# Fitting a helical minibinder to a DUF1492 protein

Let's begin with a tryptophan. Its broad indole ring sits one helical turn from a tyrosine, at one end of a long, partly greasy surface on our target, a DUF1492 domain-containing protein from Eubacteriales. Along that surface lies a two-helix minibinder of 89 residues.

Here is the target: MTKSDLEQLTLLNSEISRDLERLQELYALLTGCTSSISGLPHIGLLRGSDRTDKFVSMIDVLEQQIKERVLDSAALYIQIWSYINTIHDPLVRQIIALRYIDGLPWQQVANNIGGGISADHARILLNRYLAANAG

And here is the starting binder: MSREEREELRRRRRELLDALLDALREAGKELQKRFRGIIRDLRRSNGSPEEAIKELKDVADDFQESIRDAAKRALEALEEIDREEEERR

Predicted complex (target, then binder):
């Protein structure tokens, strides 16, 4: 398991957040209650059944995309947890779980570990472990 | 169409948007809450990976159903508003 594999989960969660924001924008356009601030062409200019057809199609695509990203995120969470269970070093296991499973900033990872470890030290320790065990 | 009628229809559109945004907000909160709970249970060794995958699929399905149901109700209400505007012309 590489650092890139671990960071894939953060990327998926960011994409889910962006998709939810787009869904809020589509709702505002559908109801006619906001200015046209999205990059979605022609929805604000459509009326009646044409607007409804376009909106329904875009909502269906977006909600299916959100569902697929949530399921991909779930699979990756399980894969990361399975990887953690193969690691003999309890400190490395704790760092990966706090950073990538719980999603904590590095300072909070260090705070939860205790023992005077700094955020930089926790990050460097993990990077060294992953580099030594890439294979 | 009178000024009062236009204000009524605008108010109804705003109420639909507010209801949609509330439904999305609540679905998002529930998604996050259940997702974090499933991960917490895995860390404590109280659940199996297979059960966690099943629960996460249920969470994703419930989220999708919630936003789909809210959108369907809003579209039906918007069609009613559009029909009333057309009849009043």
């Amino acid at each position: 398991m590489t650092k890139s594999d671990l960071e894939q989960l953060t990327l998926l969660n960011s994409e889910i957040s962006r998709d939810l924001e787009r869904l809020q924008e589509l709702y505002a356009l559908l109801t006619g209650c906001t200015s046209s601030i999205s990059g979605l062409p022609h929805i604000g200019l459509l009326r009646g059944s044409d607007r409804t057809d376009k909106f329904v199609s875009m909502i269906d695509v977006l909600e299916q995309q959100i569902k697929e990203r949530v399921l991909d995120s779930a699979a990756l969470y399980i894969q990361i947890w399975s990887y953690i269970n193969t690691i003999h070093d309890p400190l490395v296991r704790q760092i990966i779980a706090l950073r990538y499973i719980d999603g904590l900033p590095w300072q909070q990872v260090a705070n939860n570990i205790g023992g005077g470890i700094s955020a930089d030290h926790a990050r460097i320790l993990l990077n060294r472990y992953l580099a030594a065990n890439a294979g | 169409m009178s000024r009062e009628e236009r204000e009524e229809l605008r108010r109804r559109r705003r109420e639909l948007l507010d209801a949609l945004l509330d439904a999305l907000r609540e679905a998002g909160k529930e998604l996050q809450k259940r997702f974090r709970g499933i991960i917490r249970d895995l860390r404590r060794s109280n659940g199996s990976p297979e059960e966690a995958i099943k629960e996460l699929k249920d969470v994703a399905d419930d989220f999708q159903e919630s936003i789909r149901d809210a959108a369907k109700r809003a579209l039906e209400a918007l069609e009613e508003i559009d029909r009333e505007e057309e009849e009043r012309r």

All the structures and binding effects you'll meet are computed, not measured. Each mutant is built on, and compared with, the best design so far, which I'll call the working design.

## Pro49Ile

The binder's Pro49, early in helix 2, only grazes the target's Ile78. The Pro49Ile mutant is predicted to bind less strongly. It has no reliable placement on the target, so we have no new contacts to read. Proline often suits the start of a helix, and isoleucine may serve less well there.

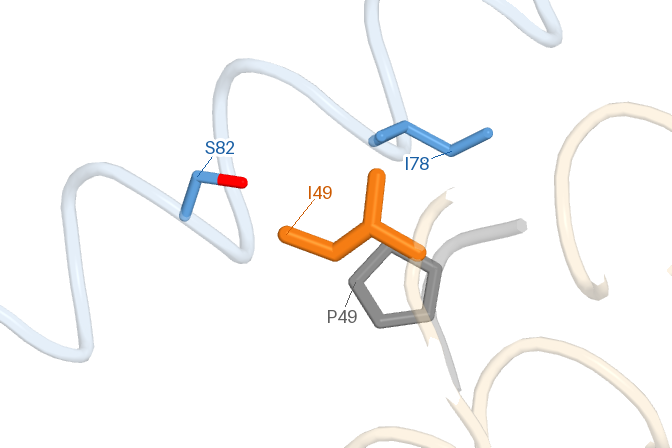
Pro49Ile beside target Ile78 and Ser82, with the old side chain gray, the new one orange and target residues blue. Only one of the repeated predictions is pictured each time, with dashes for its possible hydrogen bonds; the text follows the consensus of the predictions, so the two can differ.

## Phe35Tyr

Over in helix 1, Phe35 rests against the target's Tyr77. Once Phe35Tyr is made, the modelled interaction is undermined, and the binder's position becomes uncertain. The swap adds just a hydroxyl, which may be costly to bury without a hydrogen-bond partner.

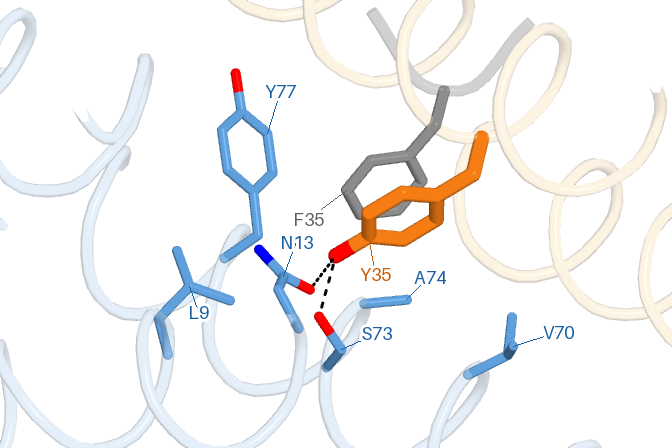
Phe35Tyr among target residues including Val70, Ala74 and Tyr77.

## Ile67Trp

Ile67, in helix 2, brushes the target's Leu23, Tyr27 and Glu63. Checked in silico, Ile67Trp looks like a downgrade. No convincing complex emerges, perhaps because the indole is too bulky for the gap.

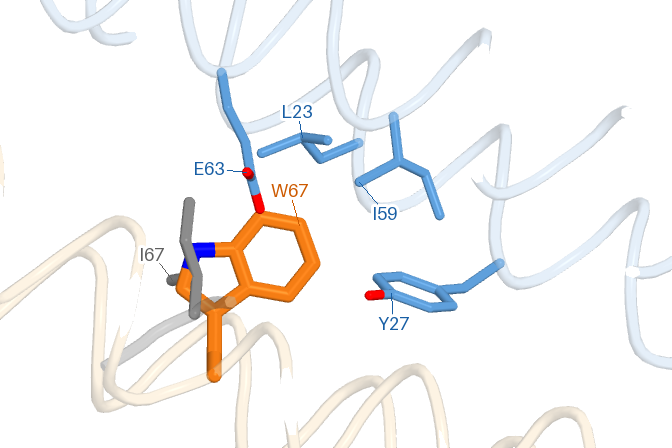
Ile67Trp with target Leu23, Tyr27, Ile59 and Glu63.

## Ile67Val

Now take that same lightly touching isoleucine and shorten it by a carbon. With Ile67Val, predicted affinity goes down, again without a dependable arrangement. Since larger and smaller side chains both lose, I infer that the position favors something near isoleucine's size.

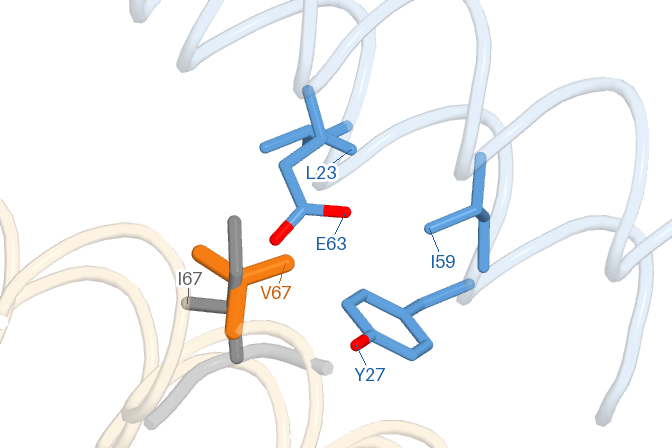
Ile67Val with target Leu23, Tyr27, Ile59 and Glu63.

## Leu16Thr

Leu16, in helix 1, leans on the target's Thr31. The Leu16Thr mutant is expected to bind more weakly than the working design. Its docking is unresolved, but threonine offers less nonpolar surface and forms helices less readily, and either could matter.

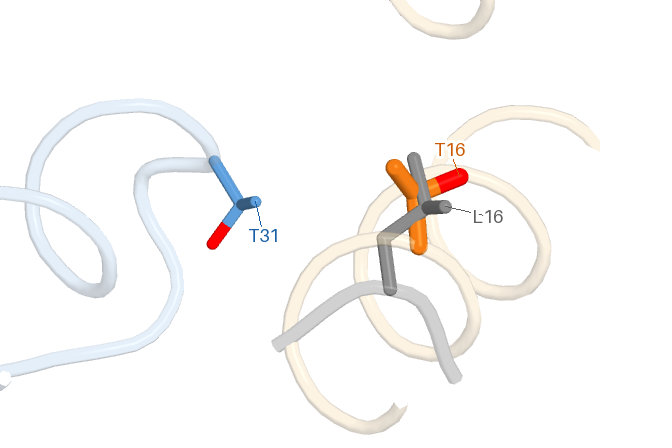
Leu16Thr next to target Thr31.

## Gln64His

The binder's Gln64, in helix 2, lies against the target's Glu63 and Lys67 and hydrogen-bonds to that lysine. Gln64His is predicted to bind about as strongly. Histidine keeps the packing and drops the hydrogen bond, which suggests that the bond contributes little. The working design keeps glutamine.

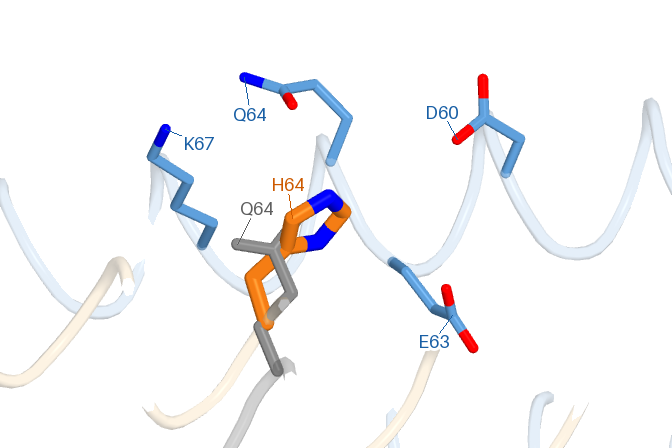
Gln64His facing the target's Asp60, Glu63, Gln64 and Lys67.

## Asp82His

Near the end of helix 2, Asp82 forms a salt bridge with the target's Arg51. Once Asp82His is made, the computed interaction weakens, and no trustworthy binding mode remains. A mostly neutral histidine is presumably a poor substitute for a negative charge beside arginine.

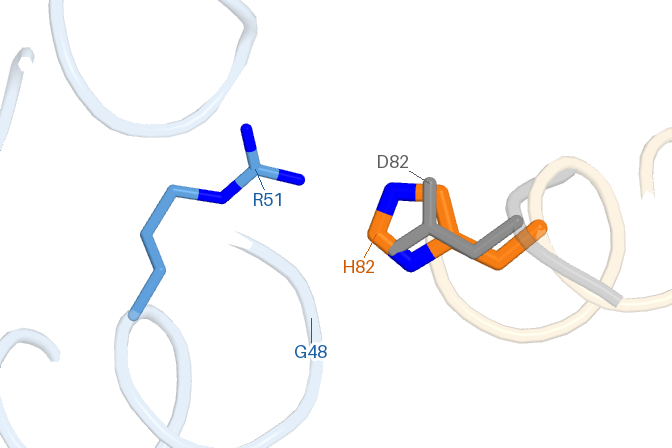
Asp82His, laid onto the earlier design's pose, near target Gly48 and Arg51.

## Leu21Met

Leu21, in helix 1, sits against the target's Gln24. In silico, Leu21Met looks like a step down. The complex is too uncertain for contacts to explain why, though flexible methionine may fit this spot less snugly than branched leucine.

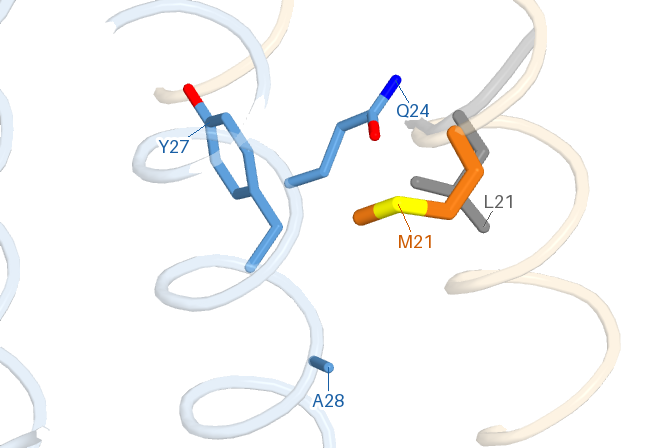
Leu21Met beside target Gln24, Tyr27 and Ala28.

## Ile39Met

Further along helix 1, Ile39 contacts the target's Tyr77 and Ile101. With Ile39Met, predicted affinity goes up. Methionine keeps target Tyr77 and trades Ile101 for Ile78, while the binder's Leu75 loses touch with target Val56. The longer, unbranched chain probably settles more comfortably into this hydrophobic patch. We carry Met39 forward.

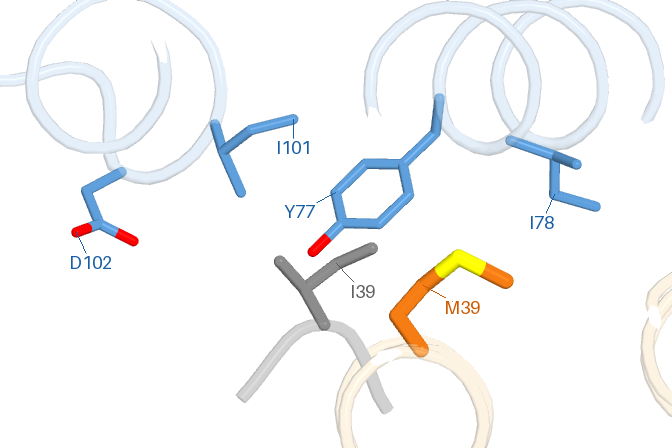
Ile39Met with target Tyr77, Ile78, Ile101 and Asp102.

## Ile67Val alongside Met39

In the new working design, Ile67 presses on the target's Leu23. Here Ile67Val is expected to give weaker binding, and the binder again finds no clear seat. Valine may simply be too short to reach that leucine.

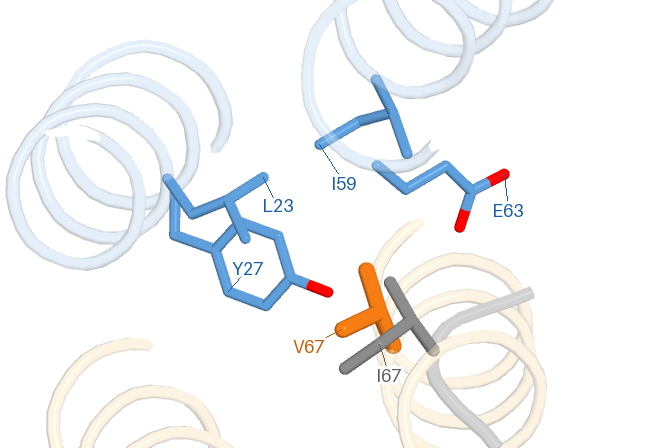
Ile67Val near target Leu23, Tyr27, Ile59 and Glu63.

## Gly28Gln

Gly28 sits in the middle of helix 1 and makes no lasting contact with the target. The Gly28Gln mutant is predicted to bind far more strongly. Glutamine reaches the target's Leu20. Elsewhere, binder Leu75 regains target Val56 and leaves Thr52, and binder Gln64 and Arg68 stop packing against target Glu63.

Two effects may combine here: the new side chain fills space that glycine leaves empty, and replacing glycine tends to steady a helix. Gln28 joins Met39 in the working design.

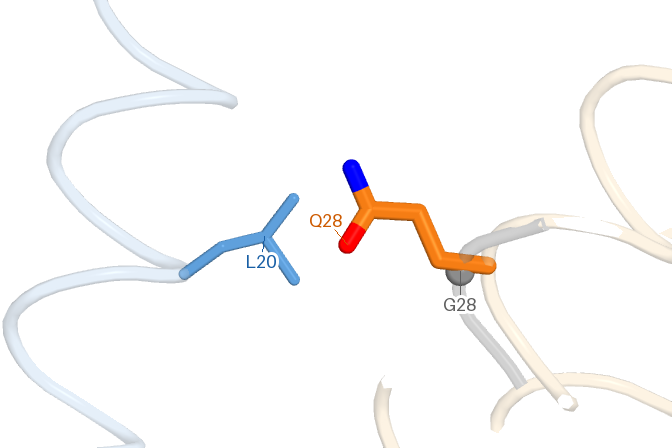
Gly28Gln opposite target Leu20.

## Arg43Ile

Late in helix 1, Arg43 now hydrogen-bonds to the target's Tyr77 and lies on Trp81, our opening tryptophan. Once Arg43Ile is made, the modelled interaction is roughly preserved. Isoleucine touches target Ile101 instead, and so does binder Met39. Binder Phe35 picks up target Val70, and binder Arg36 hydrogen-bonds to the backbone of target Asp102. Gains and losses seem to cancel, and the swap isn't kept.

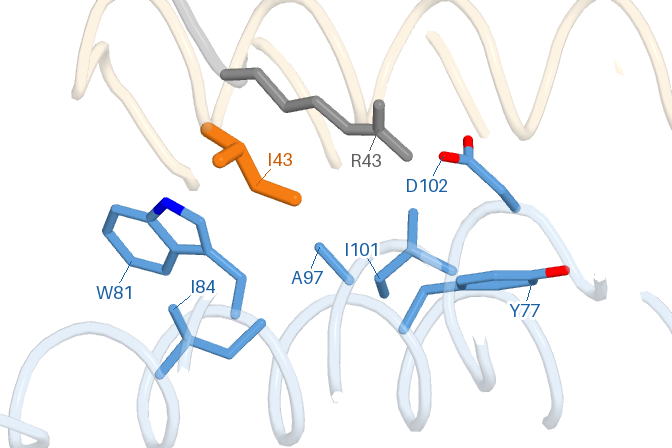
Arg43Ile among target residues including Tyr77, Trp81, Ile101 and Asp102.

## Leu16His

Back to the binder's Leu16, which by now only skims the target's Thr31. Checked in silico, Leu16His looks like a large downgrade, with no credible bound arrangement. So faint a contact doesn't explain so large a loss. Histidine, like threonine, is more polar and less helix-friendly than leucine, so the binder's own fold may be suffering.

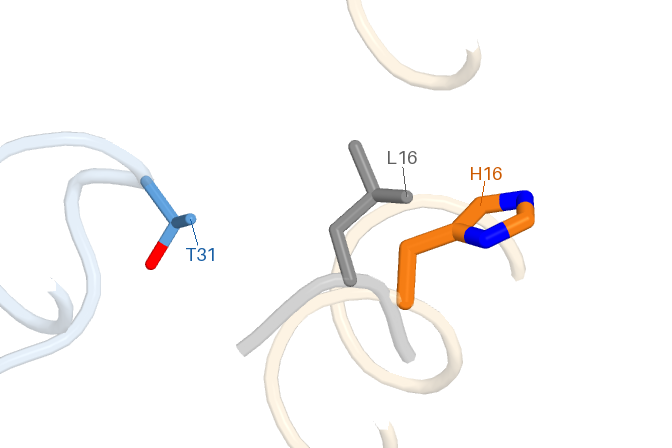
Leu16His next to target Thr31.

## Arg43Lys

Arg43Lys keeps the positive charge where the binder's arginine meets target Tyr77 and Trp81. Predicted affinity stays about flat. Lysine holds on to Trp81 without the hydrogen bond to Tyr77. Binder Met39 and Leu42 also gain contact with the indole, while binder Ile53 loses target Ile78. The position appears tolerant, and arginine stays.

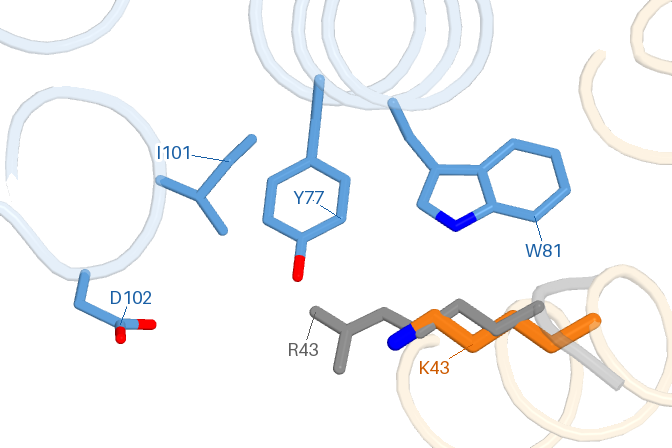
Arg43Lys with target Tyr77, Trp81, Ile101 and Asp102.

## Leu17Met

Leu17, in helix 1, nestles among the target's Tyr27, Ala28, Thr31 and Cys33. The Leu17Met mutant is expected to bind far more weakly than the working design.

Methionine touches the very same residues, but the binder shifts. Its Arg13 loses a hydrogen bond to the backbone of target Thr31, its Gln64 loses the one to target Lys67, and its Leu75 leaves target Val56. A local change of shape apparently disturbs the fit along much of the interface.

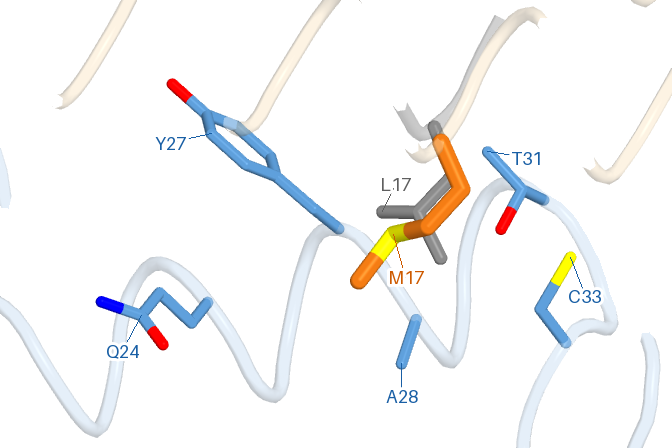
Leu17Met amid target Gln24, Tyr27, Ala28, Thr31 and Cys33.

## Gln64Met

The binder's Gln64 currently rests on target Lys67, hydrogen-bonding to it and to the target's own Gln64. The Gln64Met mutant is predicted to bind more strongly. Methionine lies across target Glu63, Ile66 and Lys67. As with histidine, the hydrogen bonding looks dispensable, and reaching nonpolar Ile66 may supply the advantage.

The binder also moves, so the cause may not be purely local. Its Leu17 leaves target Tyr27 and Thr31 and makes a backbone hydrogen bond to target Gln24. Its Leu20 and Leu21 pick up target Gln24 and Glu21, respectively, and its Arg13 lets go of the target's Thr31 backbone. We carry Met64 forward.

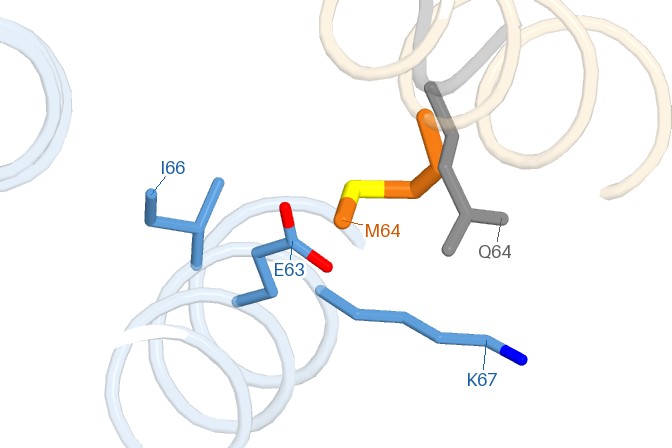
Gln64Met, with the old binder laid onto the new pose, beside target Glu63, Ile66 and Lys67.

## Leu24Arg

Leu24, in helix 1, now sits on the target's Leu20. Once Leu24Arg is made, the computed interaction is severely undermined. Arginine contacts target Leu23 instead, and the binder slides. Its Leu16 and Leu17 recover target Thr31 and Tyr27, but the recently gained contacts with target Gln24 and Glu21 vanish, and binder Arg13 comes close to the like-charged target Arg47. The likely trouble is a charge forced onto a leucine-rich surface.

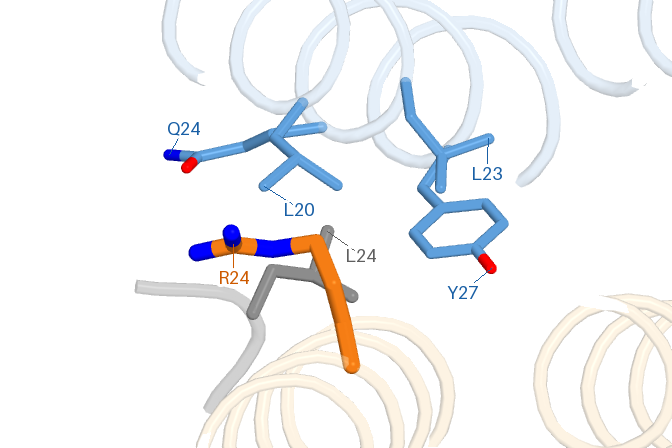
Leu24Arg with target Leu20, Leu23, Gln24 and Tyr27.

## Gly28Gln/Ile39Met/Gln64Met

The best design overall carries Gly28Gln/Ile39Met/Gln64Met. It is predicted to bind far better than the start, and its interface is modelled with confidence.

Here is its sequence: MSREEREELRRRRRELLDALLDALREAQKELQKRFRGIMRDLRRSNGSPEEAIKELKDVADDFMESIRDAAKRALEALEEIDREEEERR

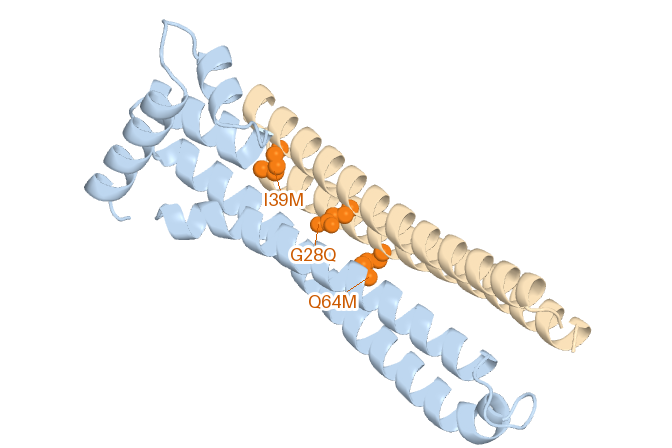
The final complex, target pale blue and binder pale orange, with the Gly28Gln/Ile39Met/Gln64Met side chains as orange spheres.

So what does this target want? The predictions favor long, unbranched side chains at three binder positions. Glutamine at 28 covers target Ile16, Ser17 and Leu20 in the final model and hydrogen-bonds to the backbone of target Asn13. Methionine at 39 meets target Tyr77, Ile78 and Trp81, and methionine at 64 reaches target Ile66.

Around these, the predictions favor keeping the binder's leucines at 16, 17, 21 and 24, along with Phe35, Pro49 and Ile67. Asp82 is preferred to histidine, though its salt bridge is absent from the final model. Position 43 accepts arginine, lysine or isoleucine.

They argue against adding polarity or charge at 16, 24 and 35, against resizing 67, and against treating methionine as a universal improvement, since it helps at 39 and 64 but hurts at 17 and 21.